The target is PBS lyase from Chloroflexota.

Target sequence: MVSRIKSLIAELTCDDVIRCQNARRALVAMGHPAVGPLIKGLSNEKHWVRWEAAKALSQIGDAAAARALTKALEDEEFDVRWLAAEGLIAIGRKGLPYLLAALADHGDKSLWLRQGAHHVLHDIDRGKLDETLRPVMAAVGDAAPAHEVLQAAKKALDVIRKR

Starting binder: GSIVALYHALGKDPALAEKLIKEQAAKLGVTAEEMRAMMFDLSPYVGRLLEKYKDEKDPAKLAALIDKQMPQVVKNTRPDYLKDPEAYLRQ

Here is the predicted structure of the unmutated complex.
């Protein structure tokens, strides 16, 4: 029920770590109904709330979180960025259009976005990249000029959208 | 204790963190991957406990306060990666 979700979200902000763990577990068990509220948690000012939201979303694996998790690849805290990548891996290929769109938009200006994309692409589909994604993987690597990611991501996104 | 030292290395000094992960994994009889997964799930709670007890200025007393809380936190995470999850609690 909506009132239970609101209560559980509030529990994520409390200072009792056991209650927080239990609330996250309950939100994950609810699945899709919890996704919208958890996405809002990714913008919370408190690091631990963003962590709990990213962790829960990665455990749910619902593609509705893909845009928000892509944005969280640029969180100021490393552990939130890591969980955002794990969440995109859990979502799988349905999340790729959002990742590629972000890379095509500002991948040349965001080292964290390129690093997160490398993490996602390295592990998505057990690391088996097709010809569409392999150039993006190369472009987010440390050897490539940053501008090459823009063209590689745009080309990959165009191909994926035609499928 | 040792969990606070590993916490401080995580996210700041990857080489030291990997070394400490391997040391703790060997001590607990688990794989480095299992130890890494456990610490990743525990790190935000260590950080919150450090904030809760931030007025304790003696590092040894602070580490002890946090170590005292961690058995319940570990038990509640349901660590699938430990063969004997109670081994951590006996330290």
């Amino acid at each position: 029920m909506v009132s239970r979700i609101k209560s559980l979200i509030a529990e994520l902000t409390c200072d009792d770590v056991i209650r927080c763990q239990n609330a996250r577990r309950a939100l994950v068990a609810m699945g899709h109904p919890a996704v919208g509220p958890l996405i809002k948690g990714l913008s919370n000012e408190k690091h631990w709330v963003r962590w709990e939201a990213a962790k829960a979303l990665s455990q749910i694996g619902d593609a509705a979180a893909a845009r928000a998790l892509t944005k969280a690849l640029e969180d100021e805290e490393f552990d939130v960025r890591w969980l955002a990548a794990e969440g995109l891996i859990a979502i799988g290929r349905k999340g790729l259009p959002y990742l590629l769109a972000a890379l095509a938009d500002h991948g040349d200006k965001s080292l964290w976005l390129r690093q997160g994309a490398h993490h996602v692409l390295h592990d998505i589909d057990r690391g088996k990249l097709d010809e569409t994604l392999r150039p993006v993987m190369a472009a987010v690597g440390d050897a490539a000029p940053a501008h090459e990611v823009l063209q590689a991501a745009k080309k990959a996104l165009d191909v994926i959208r035609k499928r | 204790g040792s969990i606070v030292a590993l916490y401080h290395a995580l996210g700041k000094d990857p080489a030291l963190a990997e070394k400490l992960i391997k040391e703790q994994a060997a001590k607990l009889g688990v794989t480095a991957e299992e130890m890494r997964a456990m610490m990743f799930d525990l790190s935000p709670y260590v950080g919150r406990l450090l904030e809760k007890y931030k007025d304790e200025k003696d590092p040894a007393k602070l580490a002890a306060l946090i170590d005292k809380q961690m058995p319940q936190v570990v038990k509640n995470t349901r660590p699938d990666y430990l063969k004997d999850p109670e081994a951590y609690l006996r330290q």

All structures and outcomes here were computed, and none was measured in an experiment.

## Variant 1: positions 40 and 41

F40->Y + D41->R was far inferior by the score to the starting design, the first reference. In that design, binder F40 rested against target D79, W82 and L83, and its helix 3 neighbour D41 formed a salt bridge with target K55. The variant could not be docked reliably. Arginine may have been repelled by K55, although the added hydroxyl at 40 could also have contributed.

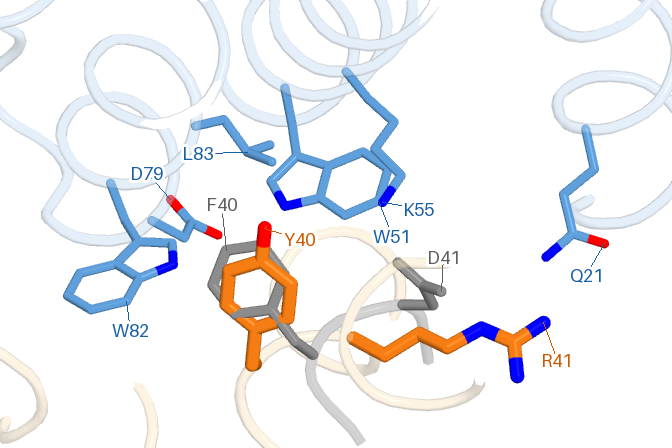
F40->Y + D41->R near target W51, K55, D79 and W82, with old side chains in gray, new ones in orange and target residues in blue. Each close-up shows one of several predicted models, with close polar atoms joined by dashes; the text counts only contacts that most of the models share.

## Variant 2: positions 45, 48, 76 and 78

With Y45->D + R48->M + N76->P + R78->M, predicted binding was greatly reduced, and the binder's placement became uncertain. Y45 had touched target V17 and Q21 and hydrogen-bonded to R24 and E52. R48 had lain against target V17, C20 and W48, bonding to the C14 backbone. On helix 4, N76 had hydrogen-bonded to target Q21 and N22, while R78 had no lasting contact. Several polar anchors were thus replaced at once, and proline may also have distorted helix 4.

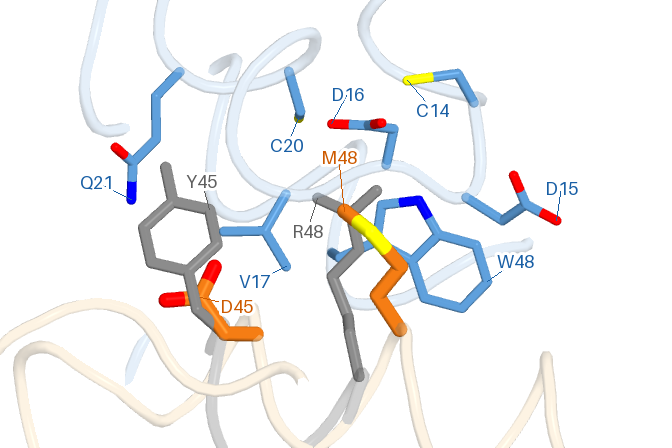
R48->M and Y45->D beside target C14, V17, Q21 and W48.

## Variant 3: positions 40, 44, 77 and 78

F40->Q + P44->E + T77->K + R78->K ranked much worse, and no dependable complex emerged. In the reference, P44 sat against target W51, and T77 only grazed target Q21 and R25. Polar side chains at 40 and 44 were plausibly poor partners for the target's tryptophans, and K77 may have been unwelcome near R25.

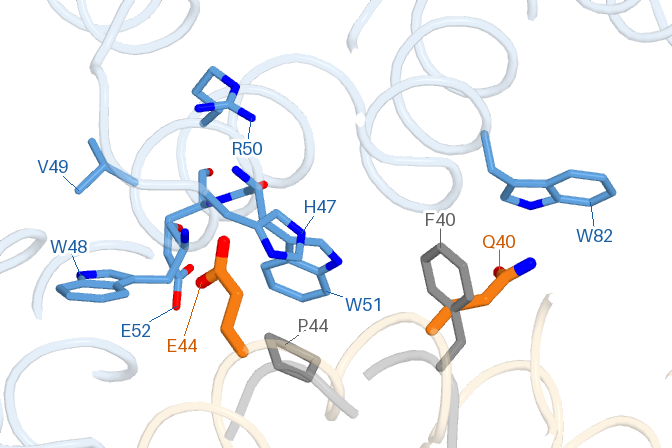
F40->Q and P44->E, overlaid on the reference pose, with target W48, W51, E52 and W82.

## Variant 4: positions 48 and 76

Predicted binding fell sharply with R48->H + N76->D, leaving no trustworthy model of the interface. Histidine probably lacked arginine's reach to the target C14 backbone. Aspartate kept the shape of N76 but not its side-chain hydrogen-bond donor, which may have mattered beside target Q21 and N22.

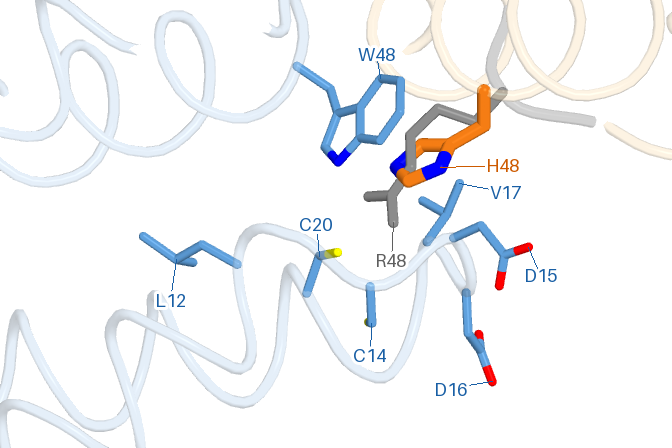
R48->H near target C14, V17, C20 and W48.

## Variant 5: positions 41, 44, 76 and 78

D41->F + P44->W + N76->E + R78->D scored far below the reference. The substitutions removed the acid paired with target K55, set a tryptophan next to target W51 and replaced the amide facing target Q21 and N22. Without a reliable binding mode, their effects could not be separated.

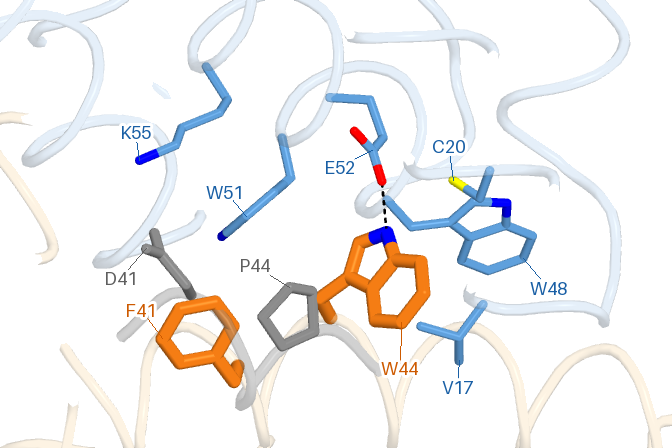
P44->W and D41->F among target W48, W51, E52 and K55.

## Variant 6: positions 48 and 73

R48->K + V73->L ranked far worse, with no credible docked arrangement. Lysine kept the charge but lacked the flat guanidinium group that can lie against a ring such as target W48 while donating hydrogen bonds. V73, on helix 4, had touched target I18, and leucine may have fitted there less well. Either conservative change could have been responsible.

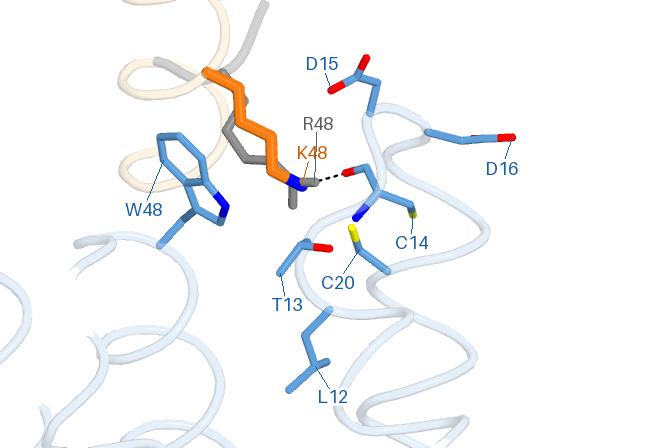
R48->K alongside target C14, D15, C20 and W48.

## Variant 7: positions 40 and 77

F40->L + T77->L was inferior by the score. L40 still met target D79 and W82 and gained a backbone hydrogen bond to W51, but lost L83. L77 settled against target V17 and Q21, where threonine had made little contact.

The binder shifted, adding hydrogen bonds from S43 to target D79 and from R48 to the target L12 backbone, and bringing P44 against target W48. However, Y45 lost its contact with target Q21 and its hydrogen bonds to R24 and E52. The gains apparently did not make up for displacing this tyrosine.

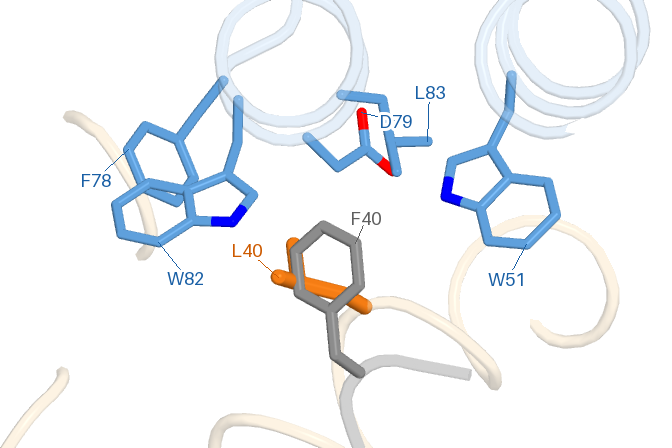
F40->L facing target W51, D79, W82 and L83.

## Variant 8: positions 45, 48, 73 and 78

Y45->W + R48->K + V73->E + R78->H greatly reduced predicted binding, and the complex was left unresolved. Tryptophan could not supply the tyrosine hydroxyl suited to target R24 and E52, and glutamate put a charge where valine had met the nonpolar target I18. Both were plausible costs, alongside the loss of arginine at 48.

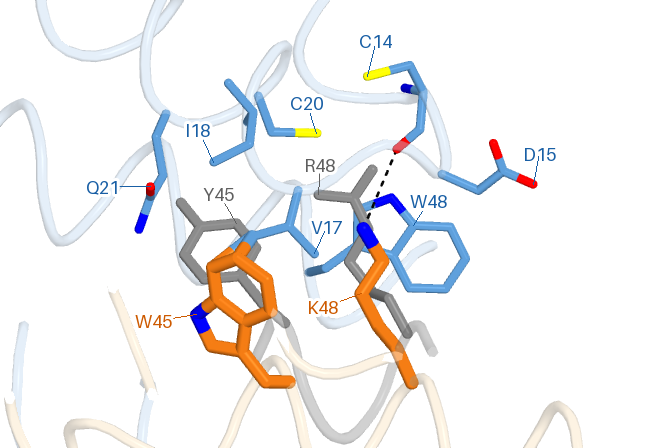
R48->K and Y45->W near target C14, V17, Q21 and W48.

## Variant 9: positions 44, 45, 73 and 76

P44->G + Y45->F + V73->A + N76->D was much inferior by the score and gave no convincing complex. Glycine and alanine offered less surface to target W51 and I18, while phenylalanine and aspartate each lacked a hydrogen-bond donor of the original residue. These small losses may have added up.

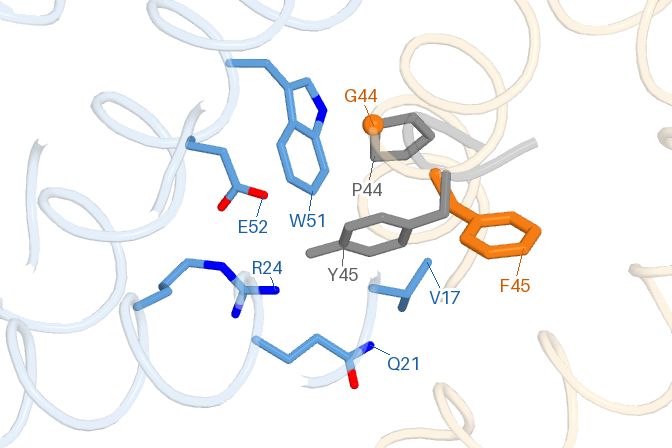
Y45->F and P44->G with target Q21, R24, W51 and E52.

## Variant 10: positions 44 and 91

With P44->F + Q91->N, predicted binding was greatly improved. Proline had touched only target W51, whereas F44 reached H47, W48 and W51, and binder D41 also came to rest against W51. Neither residue at position 91, the binder's C-terminus, held a persistent contact.

The likeliest explanation was a better fit of the phenyl ring among the target's aromatic side chains, perhaps helped by removing a proline from helix 3, although F44 was not tested alone. Both substitutions were carried forward in the new reference.

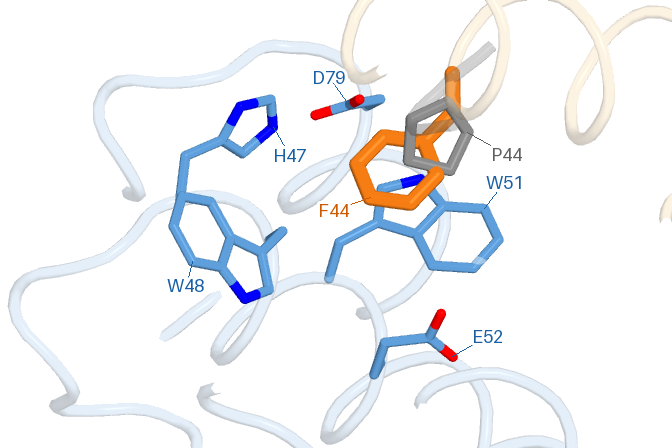
P44->F next to target H47, W48 and W51.

## Variant 11: positions 44, 48, 79 and 81

F44->Y + R48->I + P79->Q + Y81->A ranked far below the new reference. Y44 kept target W48 and W51 and hydrogen-bonded to the W48 backbone, but lost H47. I48 retained only target V17, giving up W48 and the C14 backbone bond. On helix 4, Q79 hydrogen-bonded to target R25, which proline had merely brushed, while A81 lost the tyrosine's bond to target K55.

Elsewhere, the binder's D80 backbone bonded to target K55 and Y88 met target F78, but Y45 drew away from target E52 and binder D84 approached the similarly charged target D123. The lost contacts and possible repulsion seem to have outweighed the new interactions.

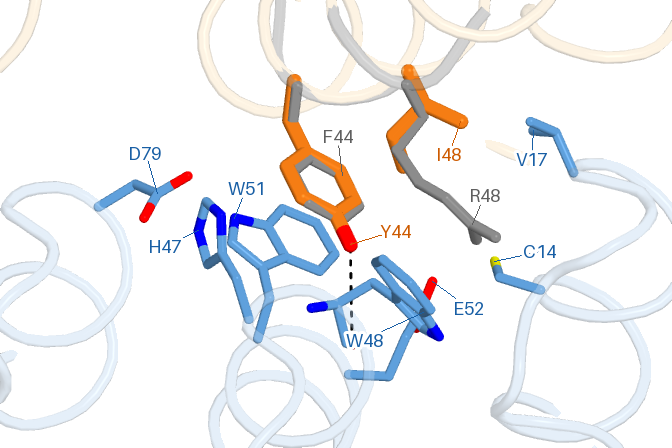
F44->Y and R48->I amid target C14, V17, W48 and W51.

## Variant 12: positions 41 and 45

Predicted binding dropped steeply with D41->E + Y45->L. E41 preserved the contacts with target W51 and K55 and added a salt bridge to R24, and binder V73 regained contact with target I18. L45 still touched target V17 and Q21, but lost W51 and the hydrogen bonds to R24 and E52. This pointed to the tyrosine's ring and hydroxyl as the costly loss, though neither substitution was isolated.

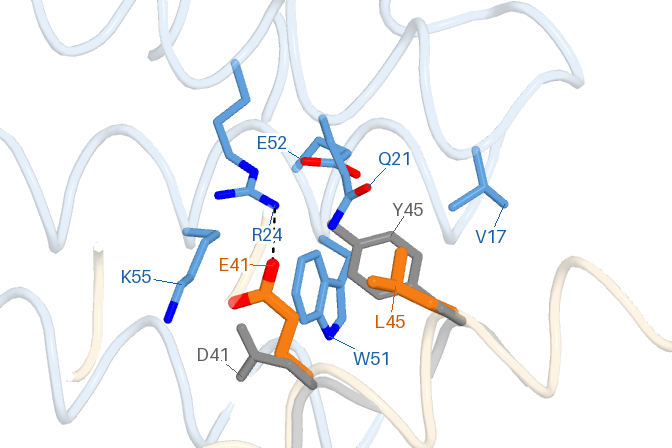
Y45->L and D41->E opposite target R24, W51, E52 and K55.

## Variant 13: positions 40, 69, 72 and 76

F40->M + Q69->K + Q72->L + N76->S was far inferior by the score. M40 kept target D79 and W82 and reached F78, but left W51 and L83. K69 lost glutamine's faint contact with target I18, while L72 touched I18 as Q72 had. S76 still hydrogen-bonded to target Q21 and gained a backbone bond to R25, but no longer reached N22 or nestled against Q21.

Binder Y45 also parted from target E52, and V73 lost its backbone bond to target Q21. A looser fit along both helices was a reasonable explanation.

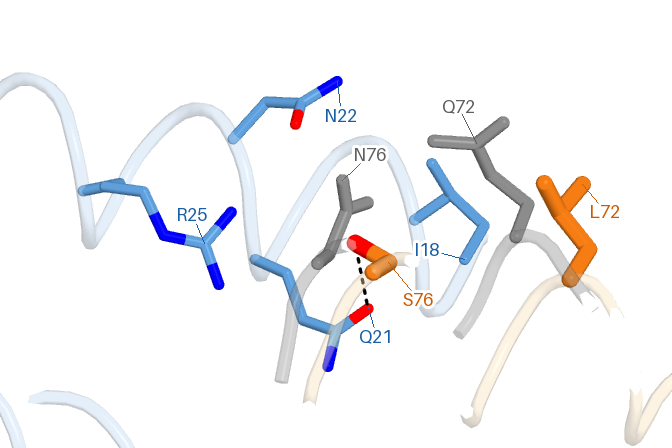
N76->S and Q72->L beside target I18, Q21, N22 and R25.

## Variant 14: positions 79, 80, 86 and 89

P79->K + D80->E + E86->K + L89->E ranked better than the reference. Binder D80 had formed a salt bridge with target R24 and a hydrogen bond with Q59. The longer E80 kept both, and also lay against target R25 and formed a salt bridge with it. K79 placed a positive charge near R25, presumably no help in itself. Positions 86 and 89, on helix 5, had no regular target contact before or after.

New hydrogen bonds joined binder K52 to the target D15 backbone and binder Y88 to target K55. Glutamate's extra reach offered the most direct explanation, but the substitutions were only tested together. All of them passed into the new reference.

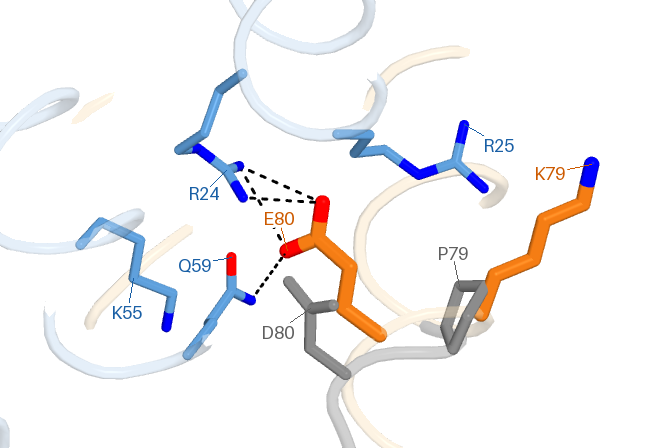
D80->E and P79->K near target R24, R25, K55 and Q59.

## Variant 15: positions 40, 44, 52 and 80

F40->Y + F44->L + K52->V + E80->L sharply reduced predicted binding, and the binder found no well-defined position. Both phenylalanines facing the target's tryptophans were altered. Valine could not replace lysine's bond to the target D15 backbone, nor could leucine pair with target R24 and R25. Any of these changes might have contributed.

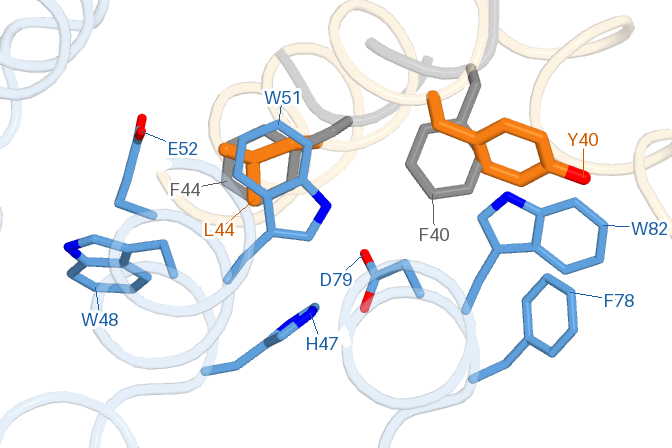
F44->L and F40->Y with target W48, W51, D79 and W82.

## Variant 16: positions 44, 48, 52 and 90

F44->Y + R48->F + K52->M + R90->M ranked much worse, without a reliable model of the complex. R90, on helix 5, had lain against target E86 and I89 and formed salt bridges with E86 and D123. Besides adding a hydroxyl at 44, the variant stripped basic groups from positions facing these acids and the target's C14–D15 loop, a likely source of the loss.

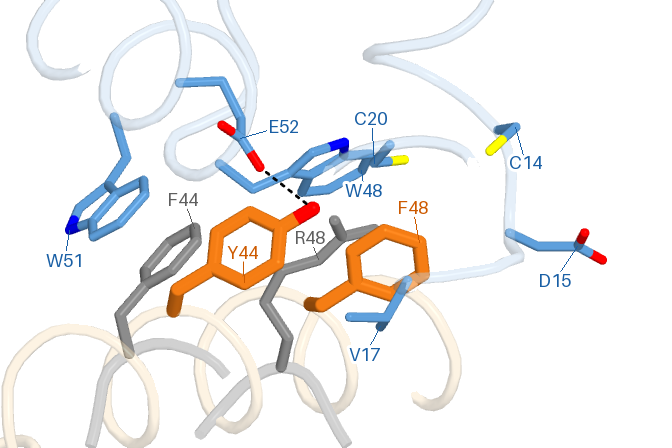
R48->F and F44->Y near target C14, D15, W48 and W51.

## Variant 17: positions 73 and 90

V73->S + R90->E was far inferior by the score, and its docking was uncertain. V73 had bonded to target Q21 through its backbone, which serine could in principle also do. Charge reversal at 90 was the more evident liability, since glutamate would be expected to repel target E86 and D123, but a cost from serine could not be excluded.

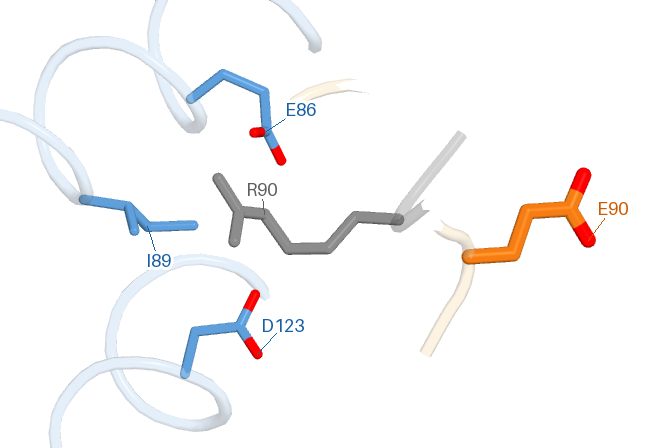
R90->E, overlaid on the reference pose, with target E86, I89 and D123.

## What the predictions favor

Variant 14 was the best design overall and ranked far better than the start. It carried P44->F + P79->K + D80->E + E86->K + L89->E + Q91->N, and its interface was predicted with confidence.

Final binder: GSIVALYHALGKDPALAEKLIKEQAAKLGVTAEEMRAMMFDLSFYVGRLLEKYKDEKDPAKLAALIDKQMPQVVKNTRKEYLKDPKAYERN

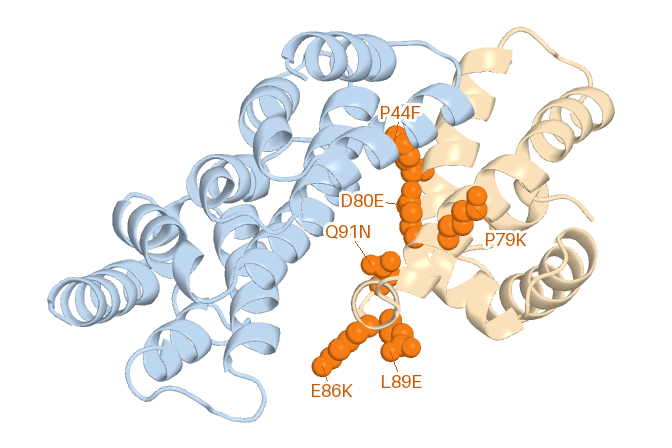
The final complex, with the target in pale blue, the binder in pale orange and side chains that differ from the start as orange spheres.

Every variant combined substitutions, so preferences at single positions remain inferences. On helix 3, the predictions favored phenylalanine at 40 against target W51, W82 and L83, and at 44 against target W48 and W51. They favored tyrosine at 45, offering both a ring and hydrogen bonds to target R24 and E52, and arginine at 48, spanning target W48 and the C14 backbone. An acid at 41 paired with target K55, and lysine at 52 reached the target D15 backbone.

On helix 4, the preferred design had Q72 against target I18, and V73, N76 and T77 bonding to target Q21, with the N76 amide also reaching N22. Glutamate at 80 was long enough to engage both target R24 and R25. Near the C-terminus, Y88 bonded to target K55, N91 bonded to target W82, and a basic side chain at 90 complemented target E86 and D123.

The predictions argued against reversing the charge at 41 or 90, giving up the rings at 40, 44 and 45, or replacing R48 or N76, even with close relatives. New contacts elsewhere did not compensate in any variant that disturbed Y45 or replaced R48.